Reading a nanobody interface with a Streptomyces carbohydrate-binding protein

The target, a carbohydrate-binding protein from an unclassified Streptomyces, or possibly one domain of it: MRLYADGPDAAGTLQAELATDVLGTTRGDAATGLLGSGDRFGFRRVQFGAGADRMTVRVAAPGRGVTGALQVRLDSPKGRIVGVLPVQATGGADTWQEQSAKLPHTVTGSHDVYVVAAGGARTAAVDWLTFGR

The starting nanobody: QVQLVESGGGLVQSGDSLRLSCTASGRDFSLLLLGWYRQAPGKRRELVADIDPDGNTYYADSVKGRFTISRDNTKDTVYLQMNSLKPEDTAVYYCNAIDFWLQKDYWGKGTQVTVSS

This is the structural model for those sequences.
Amino acid sequence: MRLYADGPDAAGTLQAELATDVLGTTRGDAATGLLGSGDRFGFRRVQFGAGADRMTVRVAAPGRGVTGALQVRLDSPKGRIVGVLPVQATGGADTWQEQSAKLPHTVTGSHDVYVVAAGGARTAAVDWLTFGR
Amino acid sequence: QVQLVESGGGLVQSGDSLRLSCTASGRDFSLLLLGWYRQAPGKRRELVADIDPDGNTYYADSVKGRFTISRDNTKDTVYLQMNSLKPEDTAVYYCNAIDFWLQKDYWGKGTQVTVSS
Repeated sequence: MRLYADGPDAAGTLQAELATDVLGTTRGDAATGLLGSGDRFGFRRVQFGAGADRMTVRVAAPGRGVTGALQVRLDSPKGRIVGVLPVQATGGADTWQEQSAKLPHTVTGSHDVYVVAAGGARTAAVDWLTFGR
Repeated sequence: QVQLVESGGGLVQSGDSLRLSCTASGRDFSLLLLGWYRQAPGKRRELVADIDPDGNTYYADSVKGRFTISRDNTKDTVYLQMNSLKPEDTAVYYCNAIDFWLQKDYWGKGTQVTVSS
């Protein structure tokens, strides 16, 4: 049982299969299924501490070019957008790459974090994400 | 390319209100994160407020309850309504737009707001 005050460290690896809020996709043993527009997963009480201004997401994205975007939102699935990753196709649903984006403003403190797919029917499957500087 | 033009600054007295406007030209205004920053002499530029494409807002603690950010996507304009102004609000106010897709930000040239006691 996790102590009720804190959730995971934003600078650690936020494993998608351990997400605590999931809509429209399944959690597999190590990753989500392919996320389409509106699908999401989330983590409660993520600890950003003194701050993060970058995110890295391990994705698999079949198709070509930009397959969609993963929005990072705070505190609710429709909450404030703090980052967006335009996902580049990786060459297949089992072909994994790390892709990164800036957070335009440093995110600090403790927040619920939601990853929301937008702009594509098959944006990406996600293994994990992490925040840093 | 996005170009941002601010207006509405000026000299006012403590307790007065001002409304800043920023008109964007270029690309899809409705998809941008829009914000106002300010920079007082000798200080770092600080975020005052922003508003995302869904209308979610953020305010710095120093302006909560006094300032309101809004956007009108039909006029490609973002506004900052500043009520109950204080001398501490004196700064150059900059309009900012962030295109998450291109991972680029755009800045206006700024408009001076001066609040006398």

The site spans target strand residues Q71, R73, R80 to V84, P86, A101 and K102, and loop residues K78, P104 and H105. At the outset, the binder's CDR2 faces the target's basic residues, its CDR3 lies on nonpolar ones, and its framework meets target H105. Numbering runs sequentially along each chain, without an antibody scheme.

Nothing here is measured: all structures and effects on binding are computed. Each mutant is made from, and compared with, the parent sequence, meaning the best design so far. Replacements are always in the binder.

Problem 1. L33 grazes target H105, and Y58 rests against target R80. What follows from L to V at position 33 with Y to R at position 58?

Solution. Predicted binding is weaker, and the model cannot place the mutant reliably. Arginine may be repelled by target R80, though the shorter valine could also contribute.

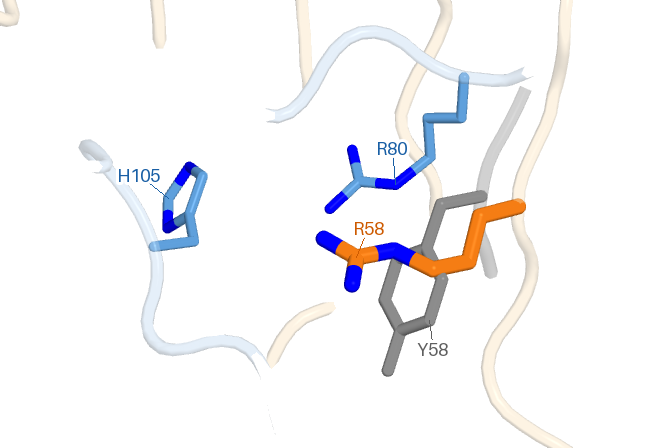
Y to R at position 58 with target R80 and H105, showing the old side chain in gray, the new in orange and target residues in blue. Only one of the repeated predictions is pictured each time, with dashes for its possible hydrogen bonds; the text counts only contacts that most of the models share.

Problem 2. I98 lies against target P104, while binder D105 has no lasting contact. How does I to V at position 98 with D to L at position 105 fare?

Solution. This is a predicted gain, and both replacements enter the parent sequence. V98 still meets target P104, and the new leucine covers target P104 and H105. Nearby, binder L33 reaches target I81, Y37 hydrogen-bonds to target R80, and L47 shifts from target H105 to R80. Binder D50 and D52 lose their hydrogen bonds to target H105 and the I81 backbone, respectively. Leucine plausibly suits these rings better than a charge does, but neither replacement is tested alone.

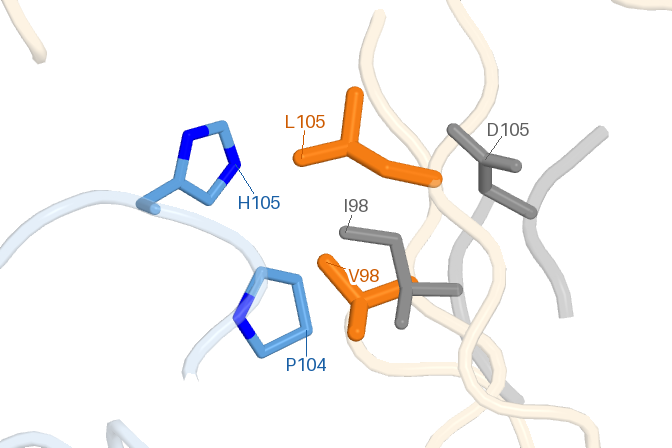
I to V at position 98 and D to L at position 105, with target P104 and H105.

Problem 3. L33 now touches target I81, and D52 forms a salt bridge with target R73. What about L to F at position 33 with D to S at position 52?

Solution. The mutant is far less likely to bind, by the model, and its placement is uncertain. Serine cannot supply the charge, and phenylalanine may crowd the site; either could be responsible.

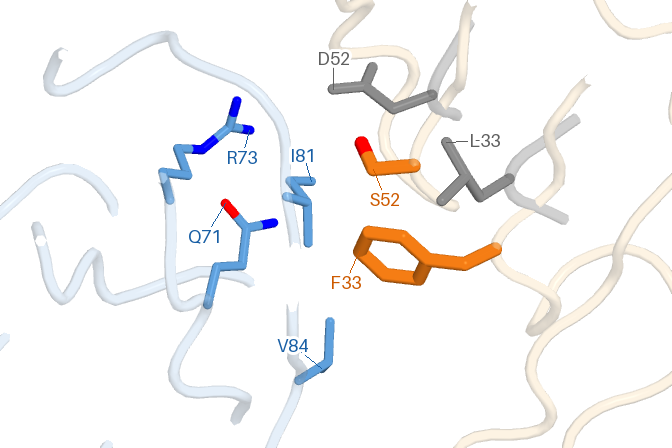
L to F at position 33 and D to S at position 52, with target Q71, R73, I81 and V84.

Problem 4. D54 also pairs with target R73, and binder L105 sits on target P104 and H105. What comes of D to N at position 54 with L to R at position 105?

Solution. The predicted loss is large, with no dependable binding geometry. Together the replacements remove an acid and add a base, which probably suits this basic site poorly.

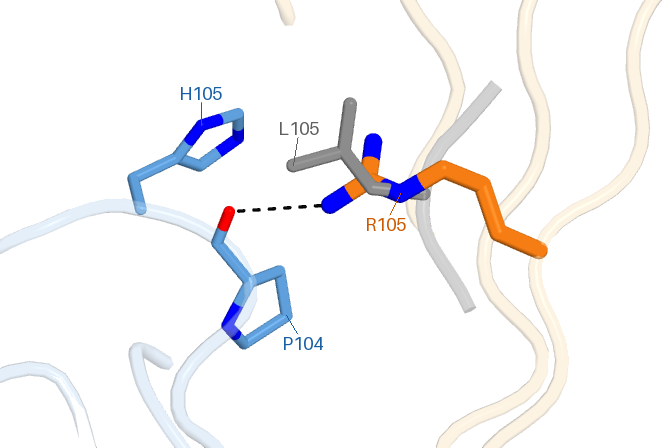
L to R at position 105, with target P104 and H105.

Problem 5. D52 pairs with target R73, while N56 only brushes target R73 and K78. What is the effect of D to Y at position 52 with N to D at position 56?

Solution. Predicted binding is much weaker, and no clear arrangement emerges. An acid at position 56 apparently cannot make up for exchanging the one at 52 for a bulky ring.

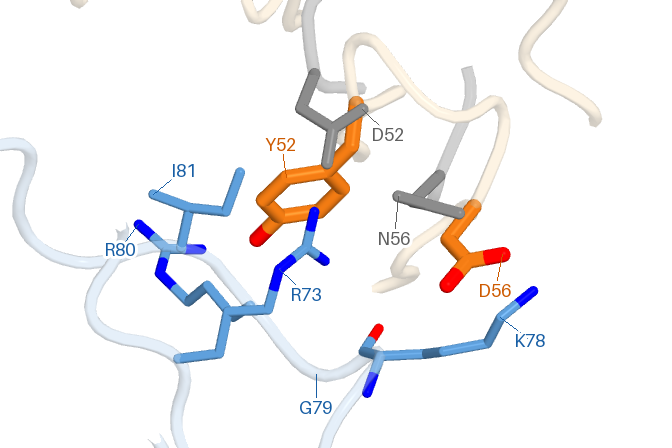
D to Y at position 52 and N to D at position 56, with target R73 and K78 to I81.

Problem 6. F100 lies across target I81, V82, G83, V84 and P104. How does F to L at position 100 compare?

Solution. It is predicted to impair binding severely, leaving the complex ill-defined. Glycine has no side chain, so target G83 probably offers a flat floor that a ring covers better than branched leucine does.

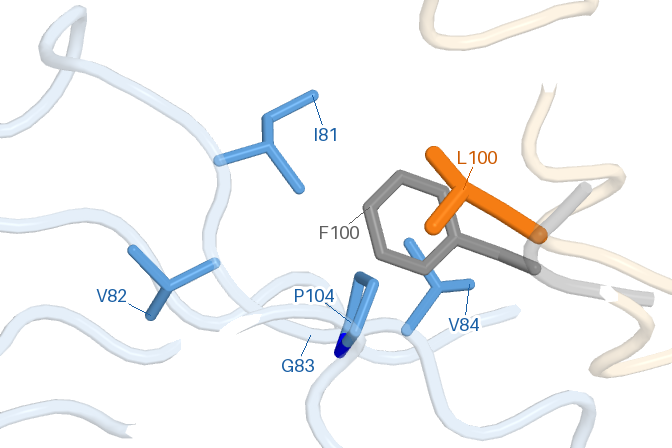
F to L at position 100, with target I81 to V84 and P104.

Problem 7. D50 makes a salt bridge with target R80. What happens with D to A at position 50?

Solution. The mutant is inferior by the score and has no trustworthy placement. As this replacement comes alone, the aspartate itself matters, most likely by balancing the arginine's charge.

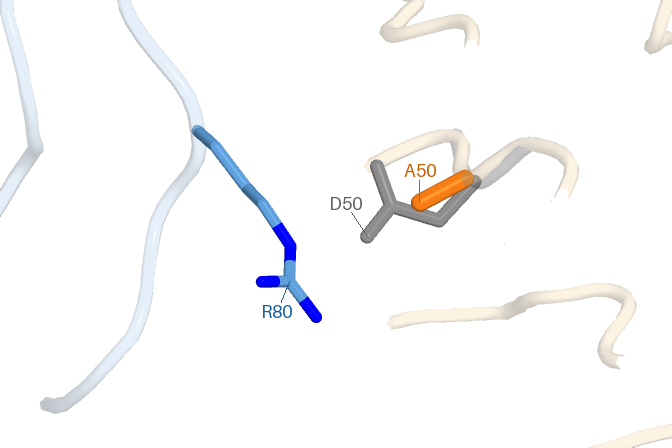
D to A at position 50, overlaid on the parent's pose, with target R80.

Problem 8. V98 contacts target P104, and W101 contacts target V66 and P86. What results from V to S at position 98 with W to L at position 101?

Solution. By the model, binding becomes much less likely, and the orientation is unresolved. Both replacements shrink the nonpolar surface on offer, a plausible cause, though their shares are unknown.

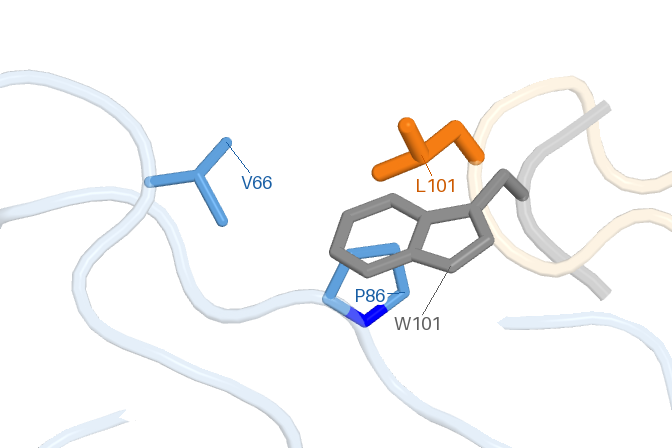
W to L at position 101, with target V66 and P86.

Problem 9. Y58 leans on target R80, and F100 covers target I81 to V84 and P104. What does Y to K at position 58 with F to E at position 100 do?

Solution. A large predicted loss follows, without a settled complex. Lysine would bring like charges together, and glutamate would put a charge on a nonpolar patch. Both may be costly.

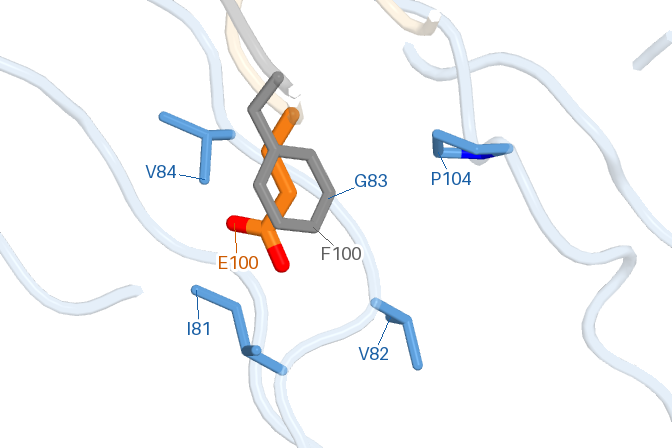
F to E at position 100, overlaid on the parent's pose, with target I81 to V84 and P104.

Problem 10. N56 skims target R73 and K78. How does N to D at position 56 fare by itself?

Solution. Predicted binding is weaker, and the placement is doubtful. The old contacts do not explain this; perhaps another acid is unwelcome near binder D52 and D54. The loss is smaller than in Problem 5, suggesting that tyrosine at position 52 adds harm there.

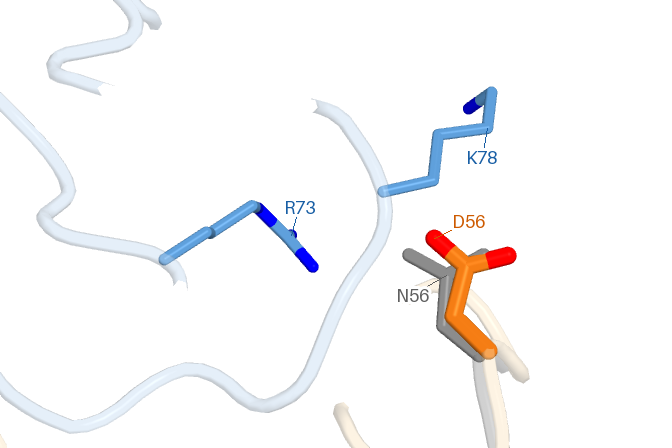
N to D at position 56, with target R73 and K78.

Problem 11. D54 pairs with target R73, and Y58 flanks target R80. What about D to F at position 54 with Y to D at position 58?

Solution. This mutant is far inferior by the score, and the model fails to position it firmly. Trading the places of acid and ring gives up a salt bridge and a ring contact, suggesting that location matters beyond net charge.

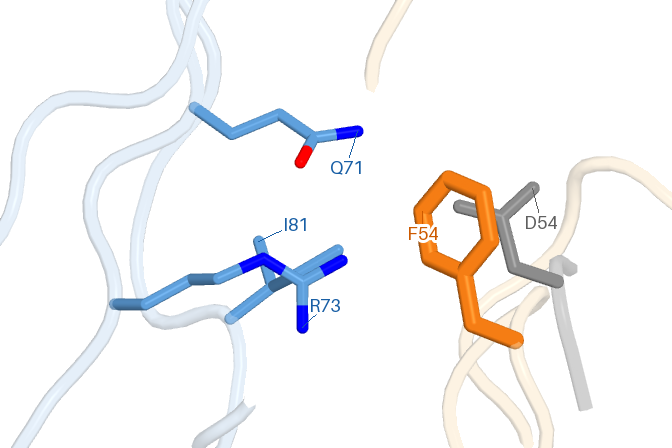
D to F at position 54, with target Q71, R73 and I81.

Problem 12. D99, in CDR3, makes no persistent contact with the target. What is the result of D to N at position 99?

Solution. It is predicted to improve binding and joins the parent sequence. N99 makes no persistent contact either, so the interface offers no explanation. Removing the charge might favor a useful loop shape.

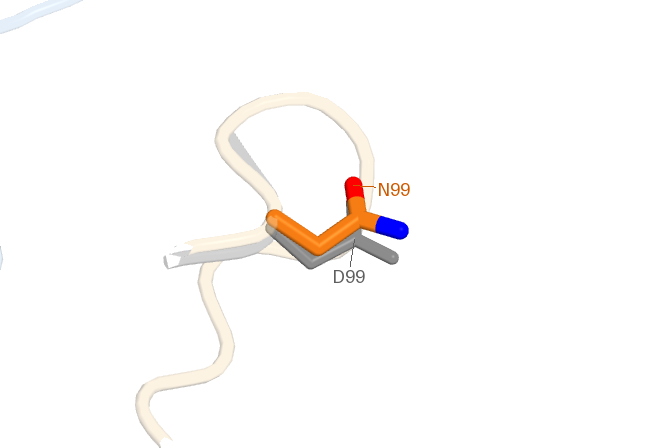
D to N at position 99, with no target residue near enough to draw.

Problem 13. P53 has no regular target partner, and Y58 lies against target R80. What follows from P to F at position 53 with Y to F at position 58?

Solution. Predicted binding is much stronger, and both replacements are carried forward. F53 settles on target I81, while F58 keeps a ring against target R80. Binder D52 now also touches target I81, N56 rests on target K78, and Q103 leaves target A101. Extra cover for the isoleucine is an appealing explanation, but losing proline's rigidity or tyrosine's hydroxyl could matter too.

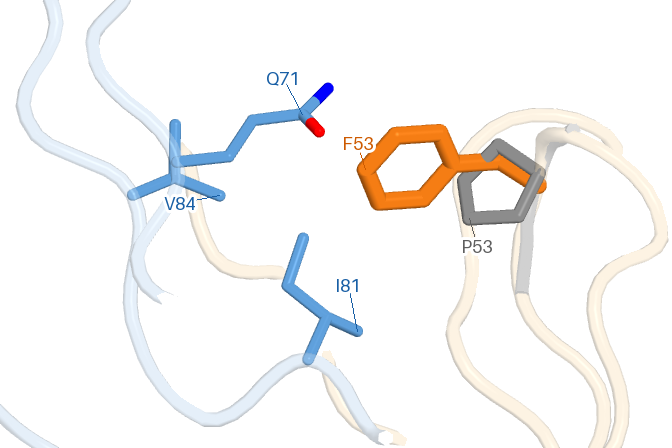
P to F at position 53, with target Q71, I81 and V84.

Problem 14. D54 holds its salt bridge to target R73, and F100 spans target I81 to V84 and P104. How does D to N at position 54 with F to Y at position 100 fare?

Solution. Despite the similar shapes, the predicted loss is large and the arrangement uncertain. Asparagine lacks the charge, and tyrosine may bury a hydroxyl. Problem 4 shares the asparagine, but neither mutant isolates it.

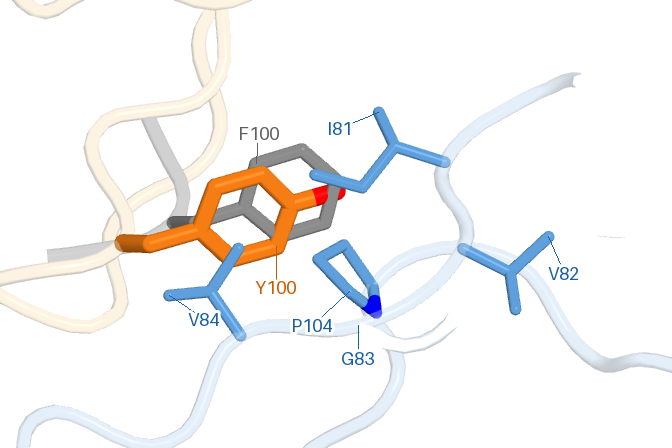
F to Y at position 100, with target I81 to V84 and P104.

Problem 15. D50 pairs with target R80, and F100 occupies the patch around target G83. What comes of D to E at position 50 with F to S at position 100?

Solution. The model finds this mutant much less likely to bind and gives it no reliable position. Serine probably leaves the patch bare. Glutamate keeps the charge with a longer reach, and its own effect is unknown.

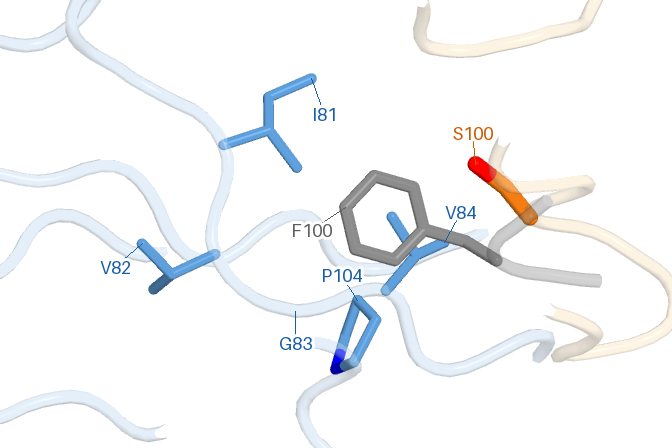
F to S at position 100, with target I81 to V84 and P104.

Problem 16. N96 hydrogen-bonds to target H105. What is the effect of N to Q at position 96?

Solution. Predicted binding is far weaker. Q96 keeps the hydrogen bond, but binder W107 loses contact with target H105. The extra methylene may disturb the fit around the histidine, so preserving the bond seems insufficient.

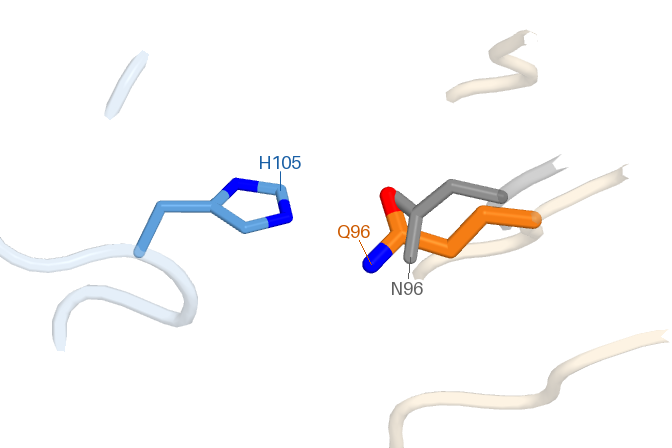
N to Q at position 96, with target H105.

Problem 17. D50 pairs with target R80, and binder L105 covers target P104 and H105. What happens with D to Y at position 50 and L to F at position 105?

Solution. The pair is predicted to impair binding greatly, and no convincing complex forms in the model. Losing the acid fits Problem 7, while either new ring might also be too bulky.

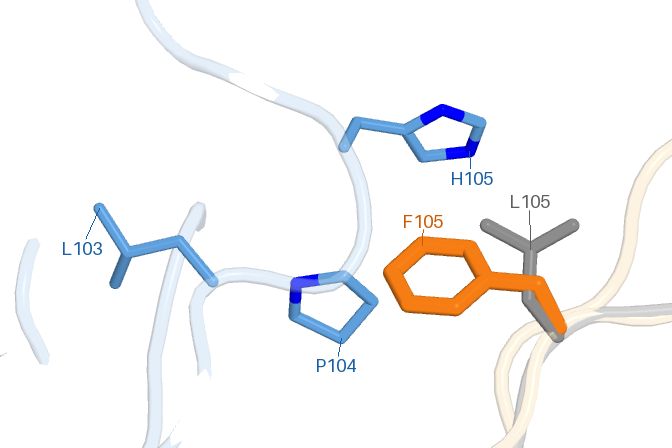
L to F at position 105, overlaid on the parent's pose, with target L103, P104 and H105.

Problem 18. F58 rests on target R80, and F100 on target I81 to V84 and P104. How does F to H at position 58 with F to L at position 100 compare?

Solution. By the score it is far inferior. H58 scarcely reaches target R80, and L100 loses target V82 while keeping the other contacts. Binder Q103 regains target A101. Leucine alone causes a large predicted loss in Problem 6, so it probably contributes here, perhaps along with the smaller ring at position 58.

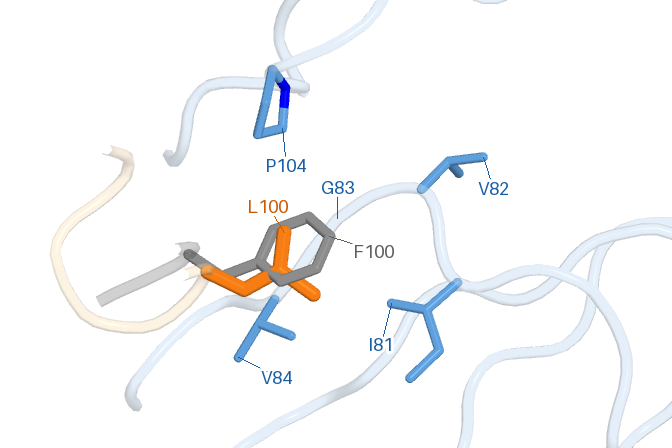
F to L at position 100, with target I81 to V84 and P104.

The best design overall is the mutant from Problem 13, carrying F53, F58, V98, N99 and L105. Its interface is confidently modelled, and its predicted binding is much stronger than at the start.

Its sequence: QVQLVESGGGLVQSGDSLRLSCTASGRDFSLLLLGWYRQAPGKRRELVADIDFDGNTFYADSVKGRFTISRDNTKDTVYLQMNSLKPEDTAVYYCNAVNFWLQKLYWGKGTQVTVSS

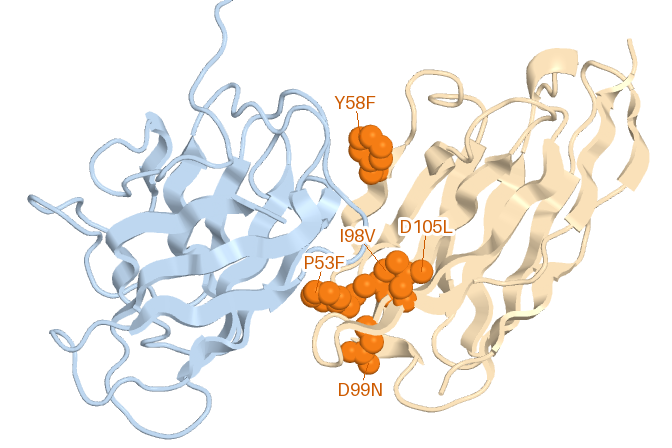
The whole final complex, with the target in pale blue, the binder in pale orange and side chains that differ from the start as orange spheres.

The predictions favor phenylalanine at binder position 100, over target I81 to V84 and P104, and aspartate at position 50, opposite target R80. Around target H105 they favor the short amide of binder N96, with Y37 and W107 alongside. Each of the positions 100, 50 and 96 is supported by a single replacement.

With evidence only from paired replacements, they also favor binder aspartates at 52 and 54 for target R73, phenylalanines at 53 and 58 for target I81 and R80, valine at 98 and leucine at 105 around target P104, and tryptophan at 101 near target P86. Neutral asparagine is preferred to aspartate at binder positions 56 and 99.

The predictions argue against shrinking the ring at position 100, lengthening the side chain at 96, or removing the salt-bridging acids. Charges on the nonpolar patches and bases beside target R80 also look unfavorable, and an added acid need not help merely because the site is basic.